# Shaping a nanobody against a primase C-terminal 2 domain protein

Our target was a primase C-terminal 2 domain-containing protein, or possibly just one domain of it.

Target sequence: MADDIFTTLDWSEPPKDMSKPLQALWWLKKGEFRVGPEWEKAHNIVQAMEGVQQFDWVHALMHWIEADMGNADYWYRRAGKRRATASVSAEWEHIAAALSEVTKH

The binder was a nanobody of 116 residues. I number both chains sequentially, without an antibody numbering scheme.

Starting nanobody: QLQLVESGGGLVQAGGSMRLSCAASGTNPRIVFGWHRQAPGKQRELVAKILLGFTIYDDSVKGRFTISRDNTKNTVYLQMNSLKVEDTAVYYCAAFDISRPDERYWGQGTQVTVSS

Here is the predicted structure of the unmutated complex.
Amino acid sequence: MADDIFTTLDWSEPPKDMSKPLQALWWLKKGEFRVGPEWEKAHNIVQAMEGVQQFDWVHALMHWIEADMGNADYWYRRAGKRRATASVSAEWEHIAAALSEVTKH
Amino acid sequence: QLQLVESGGGLVQAGGSMRLSCAASGTNPRIVFGWHRQAPGKQRELVAKILLGFTIYDDSVKGRFTISRDNTKNTVYLQMNSLKVEDTAVYYCAAFDISRPDERYWGQGTQVTVSS
């Protein structure tokens, strides 16, 4: 899953068979972890199902990307997760790996 | 463009069960489907929503209501068990495409009346 995300970032849309939380992560990576059009597309996804752990976890990273640590902490608590790494890119990889394991069920 | 038609409402005694159906004119993986309800004199409130296999429920219905979808029939269901008088409301099917979140679609509504 993480390798697929890396190999498709020059596409205009994420692979259709990715789960929605992974599609949100795809957008964040495509947008180089900056606020902008890609961030907004990821935001549309995570807002659609607030309260679902996988969506809330990505939502937390999105507020870290914009340096809104108060909201990032809120969404980490909602997701039952903690910030596991020291950087956005490392956290992205951590979340992507975890969410890729969920699709095996 | 997306059309939604609810069915299955009616009168039921408290403790009973009822299943609502929402026939949709189409589906795709970006569509969020939901059920909302509006009791007399109250604001319309979310009951449940579903995106693919992900679901969210209002706390007042958790454990009693189940939302599901059948993609082969383009139909979304709300199974309501252990019904209470406070579940009495008009129930609306709703949908939106994630890529166009401001374009919300609503059905006509179906009355559910729970008698004691």
């Amino acid at each position: 899953m993480a390798d697929d995300i890396f190999t498709t970032l020059d596409w205009s849309e994420p692979p259709k068979d990715m789960s929605k939380p992974l599609q949100a992560l795809w957008w964040l990576k495509k947008g180089e972890f900056r606020v902008g059009p890609e961030w907004e597309k990821a935001h549309n996804i995570v807002q659609a199902m607030e309260g679902v752990q996988q969506f809330d976890w990505v939502h937390a990273l999105m507020h870290w990307i914009e340096a809104d640590m108060g909201n990032a902490d809120y969404w980490y608590r909602r997701a039952g997760k903690r910030r596991a790494t020291a950087s956005v890119s490392a956290e992205w990889e951590h979340i992507a790996a975890a969410l890729s394991e969920v699709t095996k069920h | 463009q997306l059309q939604l038609v609810e069915s299955g409402g009616g009168l039921v005694q408290a403790g009973g069960s009822m299943r609502l159906s929402c026939a949709a004119s189409g589906t795709n993986p970006r569509i969020v489907f939901g059920w909302h309800r509006q009791a007399p004199g109250k604001q319309r409130e979310l009951v449940a929503k579903i995106l693919l296999g992900f679901t969210i429920y209002d706390d007042s219905v958790k454990g009693r209501f189940t939302i599901s979808r059948d993609n082969t029939k383009n139909t979304v269901y709300l199974q309501m068990n252990s019904l209470k008088v406070e579940d009495t409301a008009v129930y609306y099917c709703a949908a939106f495409d994630i890529s166009r979140p401001d374009e919300r679609y609503w059905g006509q509504g179906t009355q559910v009346t729970v008698s004691s």

The site on the target was largely helical. It brought K20 and P21 together with a stretch running from N44, I45 and A48, through a loop containing M49, E50 and V52, to Q54 and F55. The starting nanobody met this surface with its CDR2 and CDR3 loops.

Every structure and outcome here was computed rather than measured, and any could be mistaken. Each mutant was made from, and compared with, the best design so far, which I call the template.

## 1. S99H

The S99H change was predicted to hurt binding. In CDR3, S99 had only grazed the target's N44, yet with histidine there the nanobody could not be placed reliably. The ring may have been too bulky, but so faint a contact explained little.

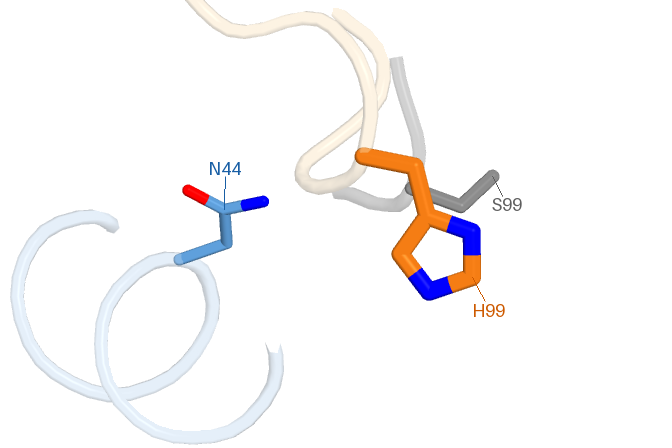
S99H beside target N44, with the old side chain in gray, the new one in orange and target residues in blue. Here and below, any dashes link polar atoms that lie close in one sampled model; the discussion ignores those that don't recur across predictions.

## 2. I98T

The I98T mutant, also built from the start, was modelled as the weaker binder. I98 in CDR3 had rested against the target's N44, I45 and A48, and threonine left no trustworthy complex. I suspect that a smaller, more polar side chain covered this helical surface poorly.

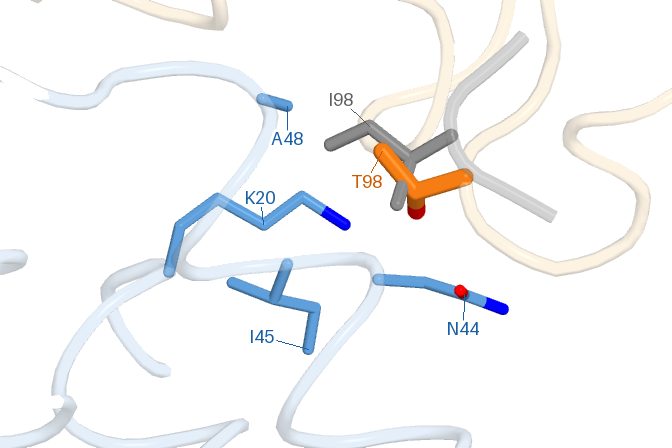
I98T with target residues K20, N44, I45 and A48.

## 3. F54N

The F54N mutant was predicted to bind less avidly than the template. The CDR2 phenylalanine had lain against a nonpolar patch formed by target P21, V52 and F55. With asparagine the binding arrangement became uncertain, plausibly because a short polar amide could not replace a broad ring.

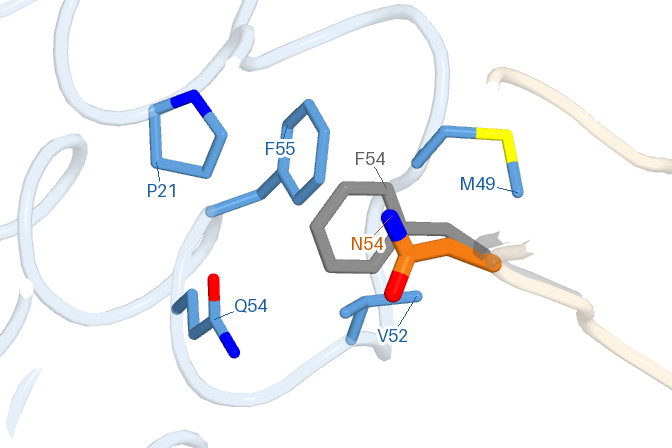
F54N laid onto the earlier design's pose, near target P21, V52 and F55.

## 4. F96L

The way I saw it, F96L was a predicted loss for binding. F96 in CDR3 had leaned on the target's A48. Leucine kept the position hydrophobic, but it yielded no dependable structure from which to read a cause.

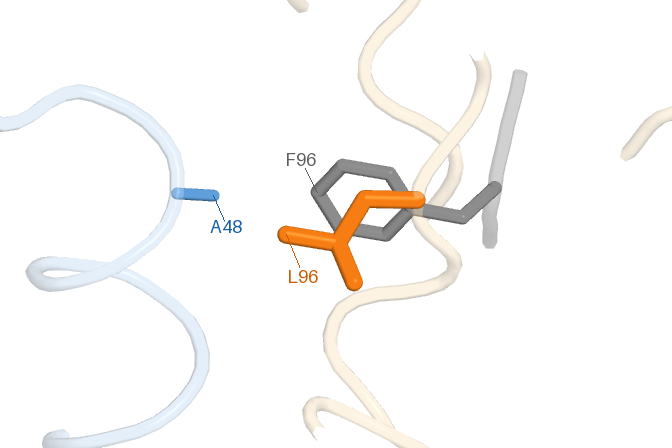
F96L next to target A48.

## 5. L51W

The L51W swap was computed to weaken binding. L51 in CDR2 had nestled against the target's M49 and F55, and with tryptophan the nanobody's placement was in doubt. Both side chains were hydrophobic, so size or shape seemed the likelier problem. The starting design remained the template.

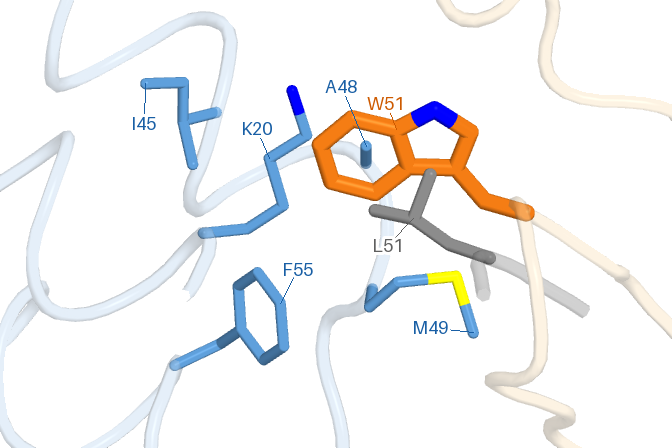
L51W among target K20, I45, A48, M49 and F55.

## 6. F54Y

Built from that template, F54Y was predicted to be the stronger binder, and it became the new template. Tyrosine covered target P21, V52 and F55 just as phenylalanine had. It kept the ring and added a hydroxyl, but no new hydrogen bond appeared, so the contacts did not explain the gain.

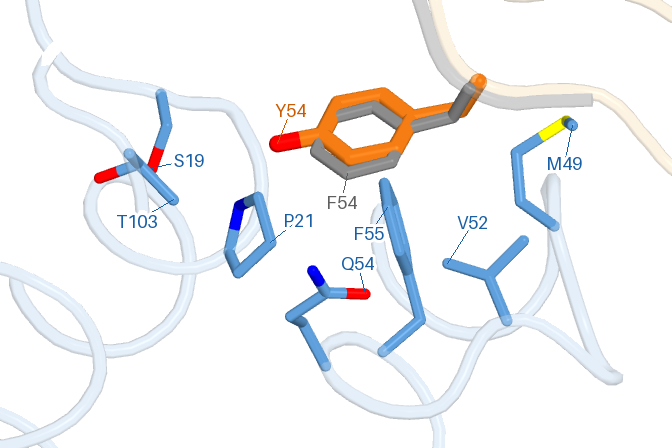
F54Y with target P21, V52, F55 and their neighbors.

## 7. L52D

The L52D mutant was expected to bind far more avidly than the template. In CDR2, leucine had simply rested on the target's K20, offering nothing to its positive charge. Aspartate formed a salt bridge with that lysine, and the backbone of the nanobody's P29, in CDR1, gained a hydrogen bond to it too.

My reading was that the charge pair also held the lysine where CDR1 could reach it. The template now carried F54Y+L52D.

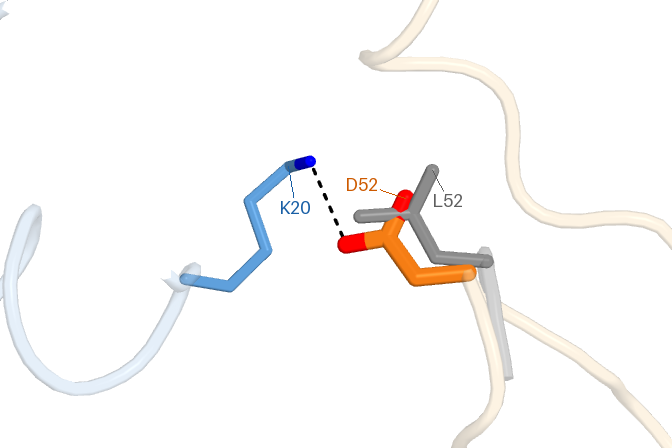
L52D beside target K20.

## 8. I56Q

As I read the prediction, I56Q was a non-event for binding. I56 in CDR2 had lain along the target's loop at M49, G51 and V52, whereas glutamine hydrogen-bonded to the backbone of target E50. The polar bond perhaps just repaid the lost packing, and the template kept isoleucine.

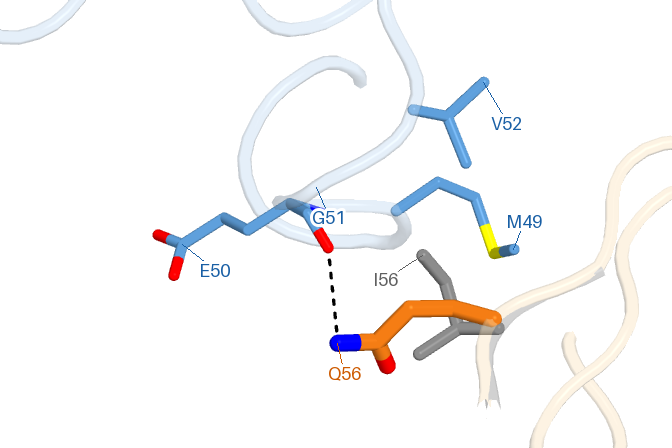
I56Q along target M49, E50, G51 and V52.

## 9. F96W

The F96W change hurt predicted binding. Phenylalanine had touched target A48, but the larger tryptophan found no lasting partner. Elsewhere, the nanobody's D52 gained packing against target K20, while its L51 lost contact with target F55. The extra bulk may therefore have shifted the interface as far away as CDR2.

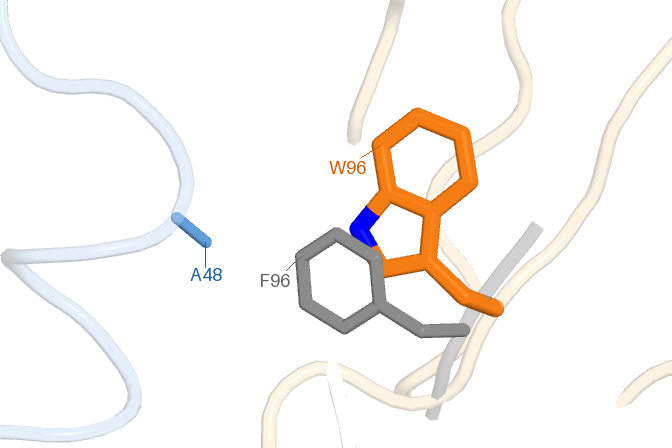
F96W near target A48.

## 10. Y54S+I56S

The Y54S+I56S mutant was modelled as a much weaker binder than its template. Of the target patch at P21, V52 and F55, the new S54 reached only F55, while S56 merely brushed the loop that isoleucine had covered. The nanobody's I98 also came away from target N44 and A48.

The serines probably removed too much nonpolar surface, although this mutant alone could not divide the blame between them.

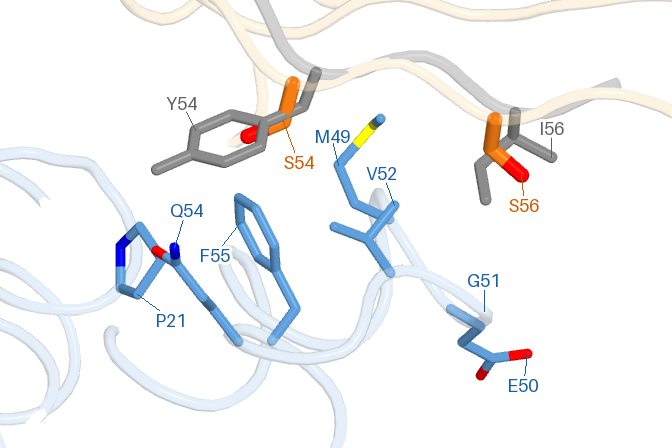
Y54S+I56S with target P21, M49, E50, G51, V52 and F55.

## 11. F96R

The F96R mutant was predicted to bind less tightly than the template. Arginine only skimmed target A48, where the ring had packed. The nanobody also lost contacts from I56 to target G51 and from I98 to target N44, which suggested that the long, charged side chain disturbed the wider fit.

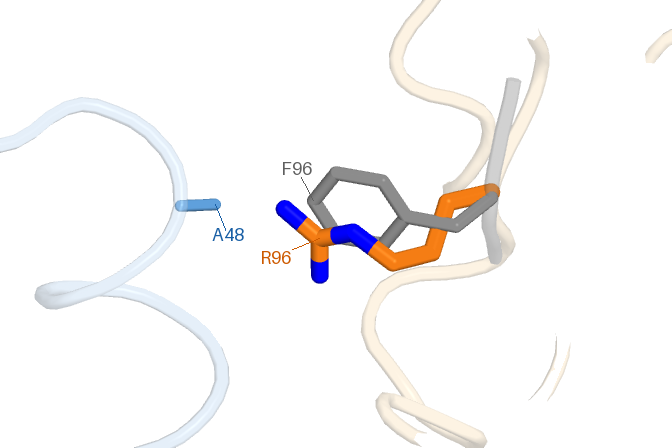
F96R beside target A48.

## 12. Y54F

To my eye, Y54F made no real difference to computed binding. Phenylalanine kept the ring's contacts with target P21, V52 and F55, although the nanobody's I56 lost touch with target G51.

Notice that this reversed an earlier gain at little cost. Perhaps the hydroxyl mattered less once the nanobody had D52, but the contacts did not settle that. Tyrosine stayed in the template.

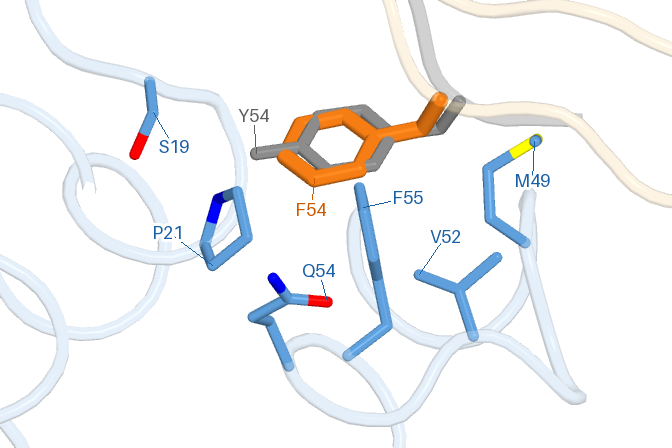
Y54F with target P21, V52, F55 and surrounding residues.

## 13. I98T

The I98T change, this time on the F54Y+L52D template, was predicted to hurt binding badly. Isoleucine had packed against target K20, N44, I45 and A48. Threonine offered only a hydrogen bond from its backbone to N44, and the nanobody's I56 slipped off target G51. That bond was apparently poor payment for the lost packing, in keeping with the earlier result for this swap.

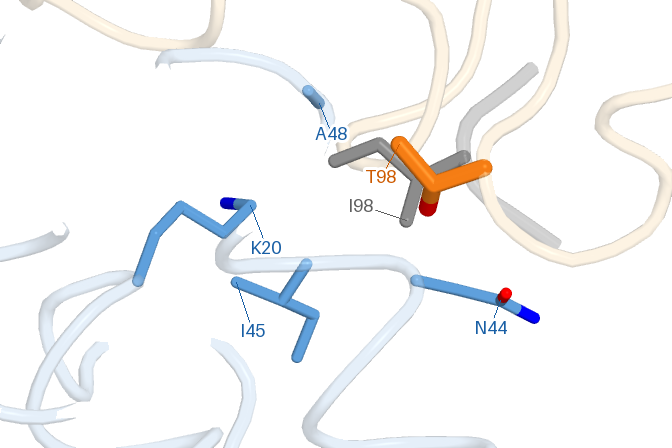
I98T among target K20, N44, I45 and A48.

## 14. Y54S

Made on its own from the template, Y54S gave a far weaker predicted binder. Serine held on to target V52 but lost P21 and F55. The nanobody's I56 also left target G51, and its I98 left target A48. Removing the ring was thus enough for a large loss without I56S, possibly because it helped seat both loops.

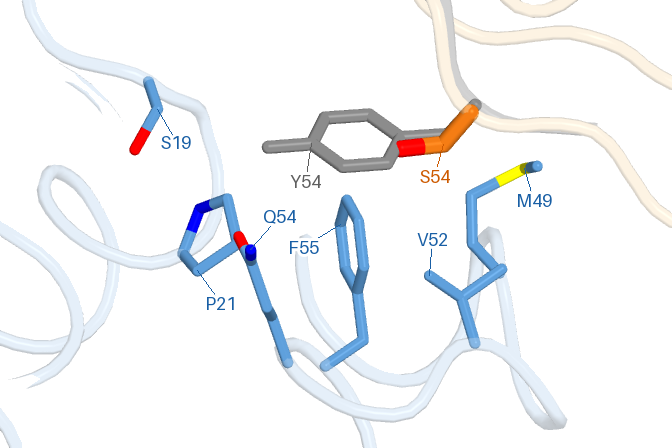
Y54S near target P21, V52 and F55.

## 15. D52E

The D52E mutant was expected to bind less avidly than the template. Glutamate kept the salt bridge to target K20 and even packed against that lysine, so the contacts showed no obvious defect. I would guess that the shorter aspartate placed the same charge with less strain or less loss of flexibility.

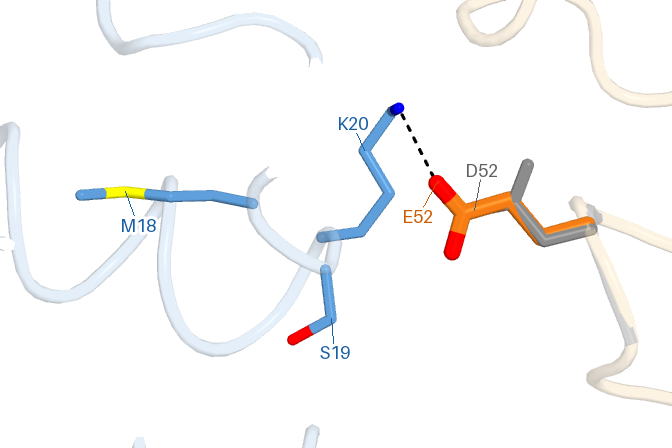
D52E with target M18, S19 and K20.

## 16. Y54L

I read Y54L as a loss for modelled binding. Leucine still touched target F55, but it missed P21 and V52, which tyrosine had reached. Taken with the other swaps here, this suggested that hydrophobicity was not enough and that the patch needed the breadth of an aromatic ring.

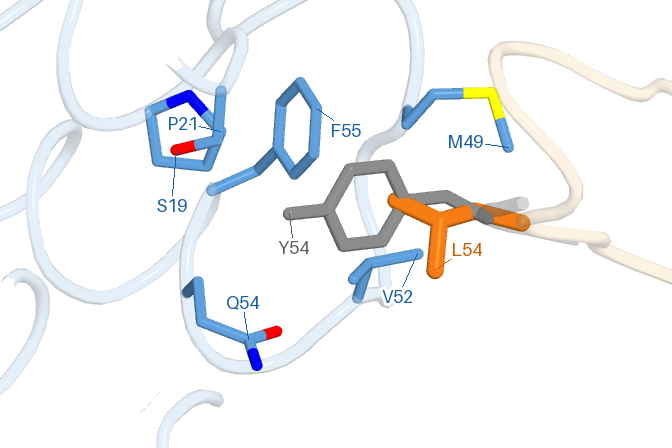
Y54L alongside target P21, V52 and F55.

## 17. F96D

The F96D change was predicted to be neutral for binding, so phenylalanine stayed. Aspartate gave up the packing against target A48 and made no stable contact in return. That packing therefore looked dispensable, and its loss alone could hardly account for the leucine, tryptophan and arginine results. Why aspartate was tolerated remained unclear.

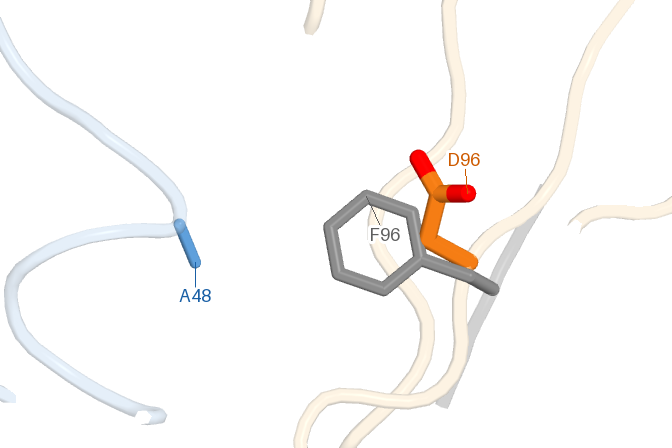
F96D next to target A48.

## 18. K49M

The K49M mutant, built from the same template, was computed to be the weaker binder by a wide margin. The nanobody's K49, in CDR2, had hydrogen-bonded to the backbone of target A48 and lain against the target's own M49. After the swap, no credible complex emerged. Methionine offered a similarly long, flexible chain without the amino group, so the missing hydrogen bond was a likely cause.

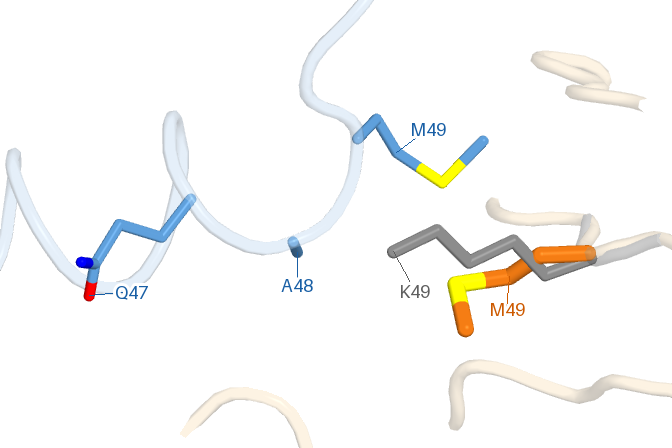
K49M laid onto the earlier design's pose, with target Q47, A48 and M49.

## 19. G53E+I56V

The G53E+I56V mutant was predicted to bind more avidly than the template, and both CDR2 swaps were kept. Position 53 made no persistent target contact as either glycine or glutamate. At 56, the shorter valine retained target M49 but gave up G51 and V52.

These contacts did not explain the gain. Replacing glycine might have steadied the loop, or valine might have fitted more comfortably, but neither swap was tried alone, so neither could take the credit.

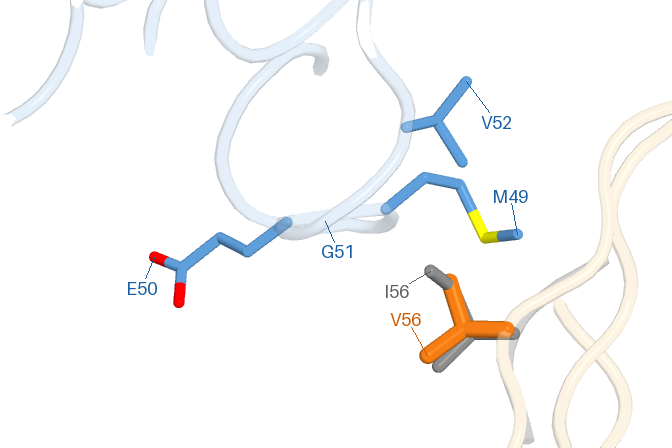
The I56V swap with target M49, E50, G51 and V52.

## What this target wanted from a binder

The best design overall carried L52D+G53E+F54Y+I56V. It was predicted to bind far better than the start, with a confidently modelled interface.

Final nanobody: QLQLVESGGGLVQAGGSMRLSCAASGTNPRIVFGWHRQAPGKQRELVAKILDEYTVYDDSVKGRFTISRDNTKNTVYLQMNSLKVEDTAVYYCAAFDISRPDERYWGQGTQVTVSS

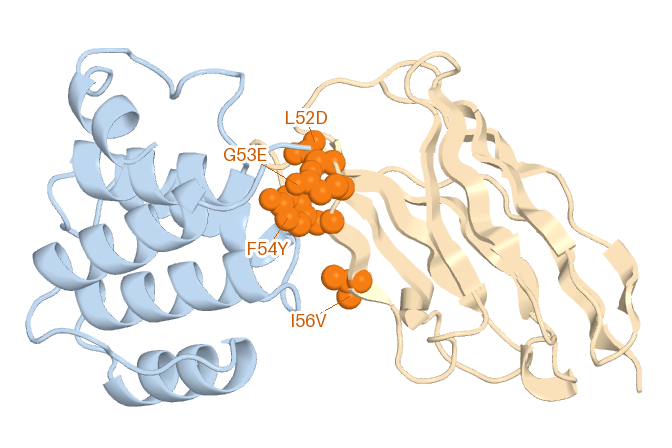
The whole final complex, with the target in pale blue, the nanobody in pale orange and the side chains that differ from the start as orange spheres.

So what should you take away? The predictions favored well-placed polar anchors around a nonpolar contact surface. On the nanobody, that meant aspartate at 52, pairing with target K20, and lysine at 49, reaching the backbone of target A48.

For packing, they favored an aromatic ring at nanobody position 54 across target P21, V52 and F55, with tyrosine at least as good as phenylalanine. They also favored isoleucine at 98 against target N44, I45 and A48, and leucine at 51 against target M49 and F55. Position 56 was more forgiving, accepting isoleucine, glutamine or, alongside G53E, valine. At 96, phenylalanine and aspartate did about equally well.

The choices to avoid on the nanobody, by these predictions, were small polar residues at 54 or 98, leucine at 54, methionine at 49, and leucine or glutamate in place of aspartate at 52. The same went for tryptophan at 51, histidine at 99, and leucine, tryptophan or arginine at 96. Matching charge or hydrophobicity alone did not seem to satisfy this target, which also appeared to want a side chain of suitable length and shape.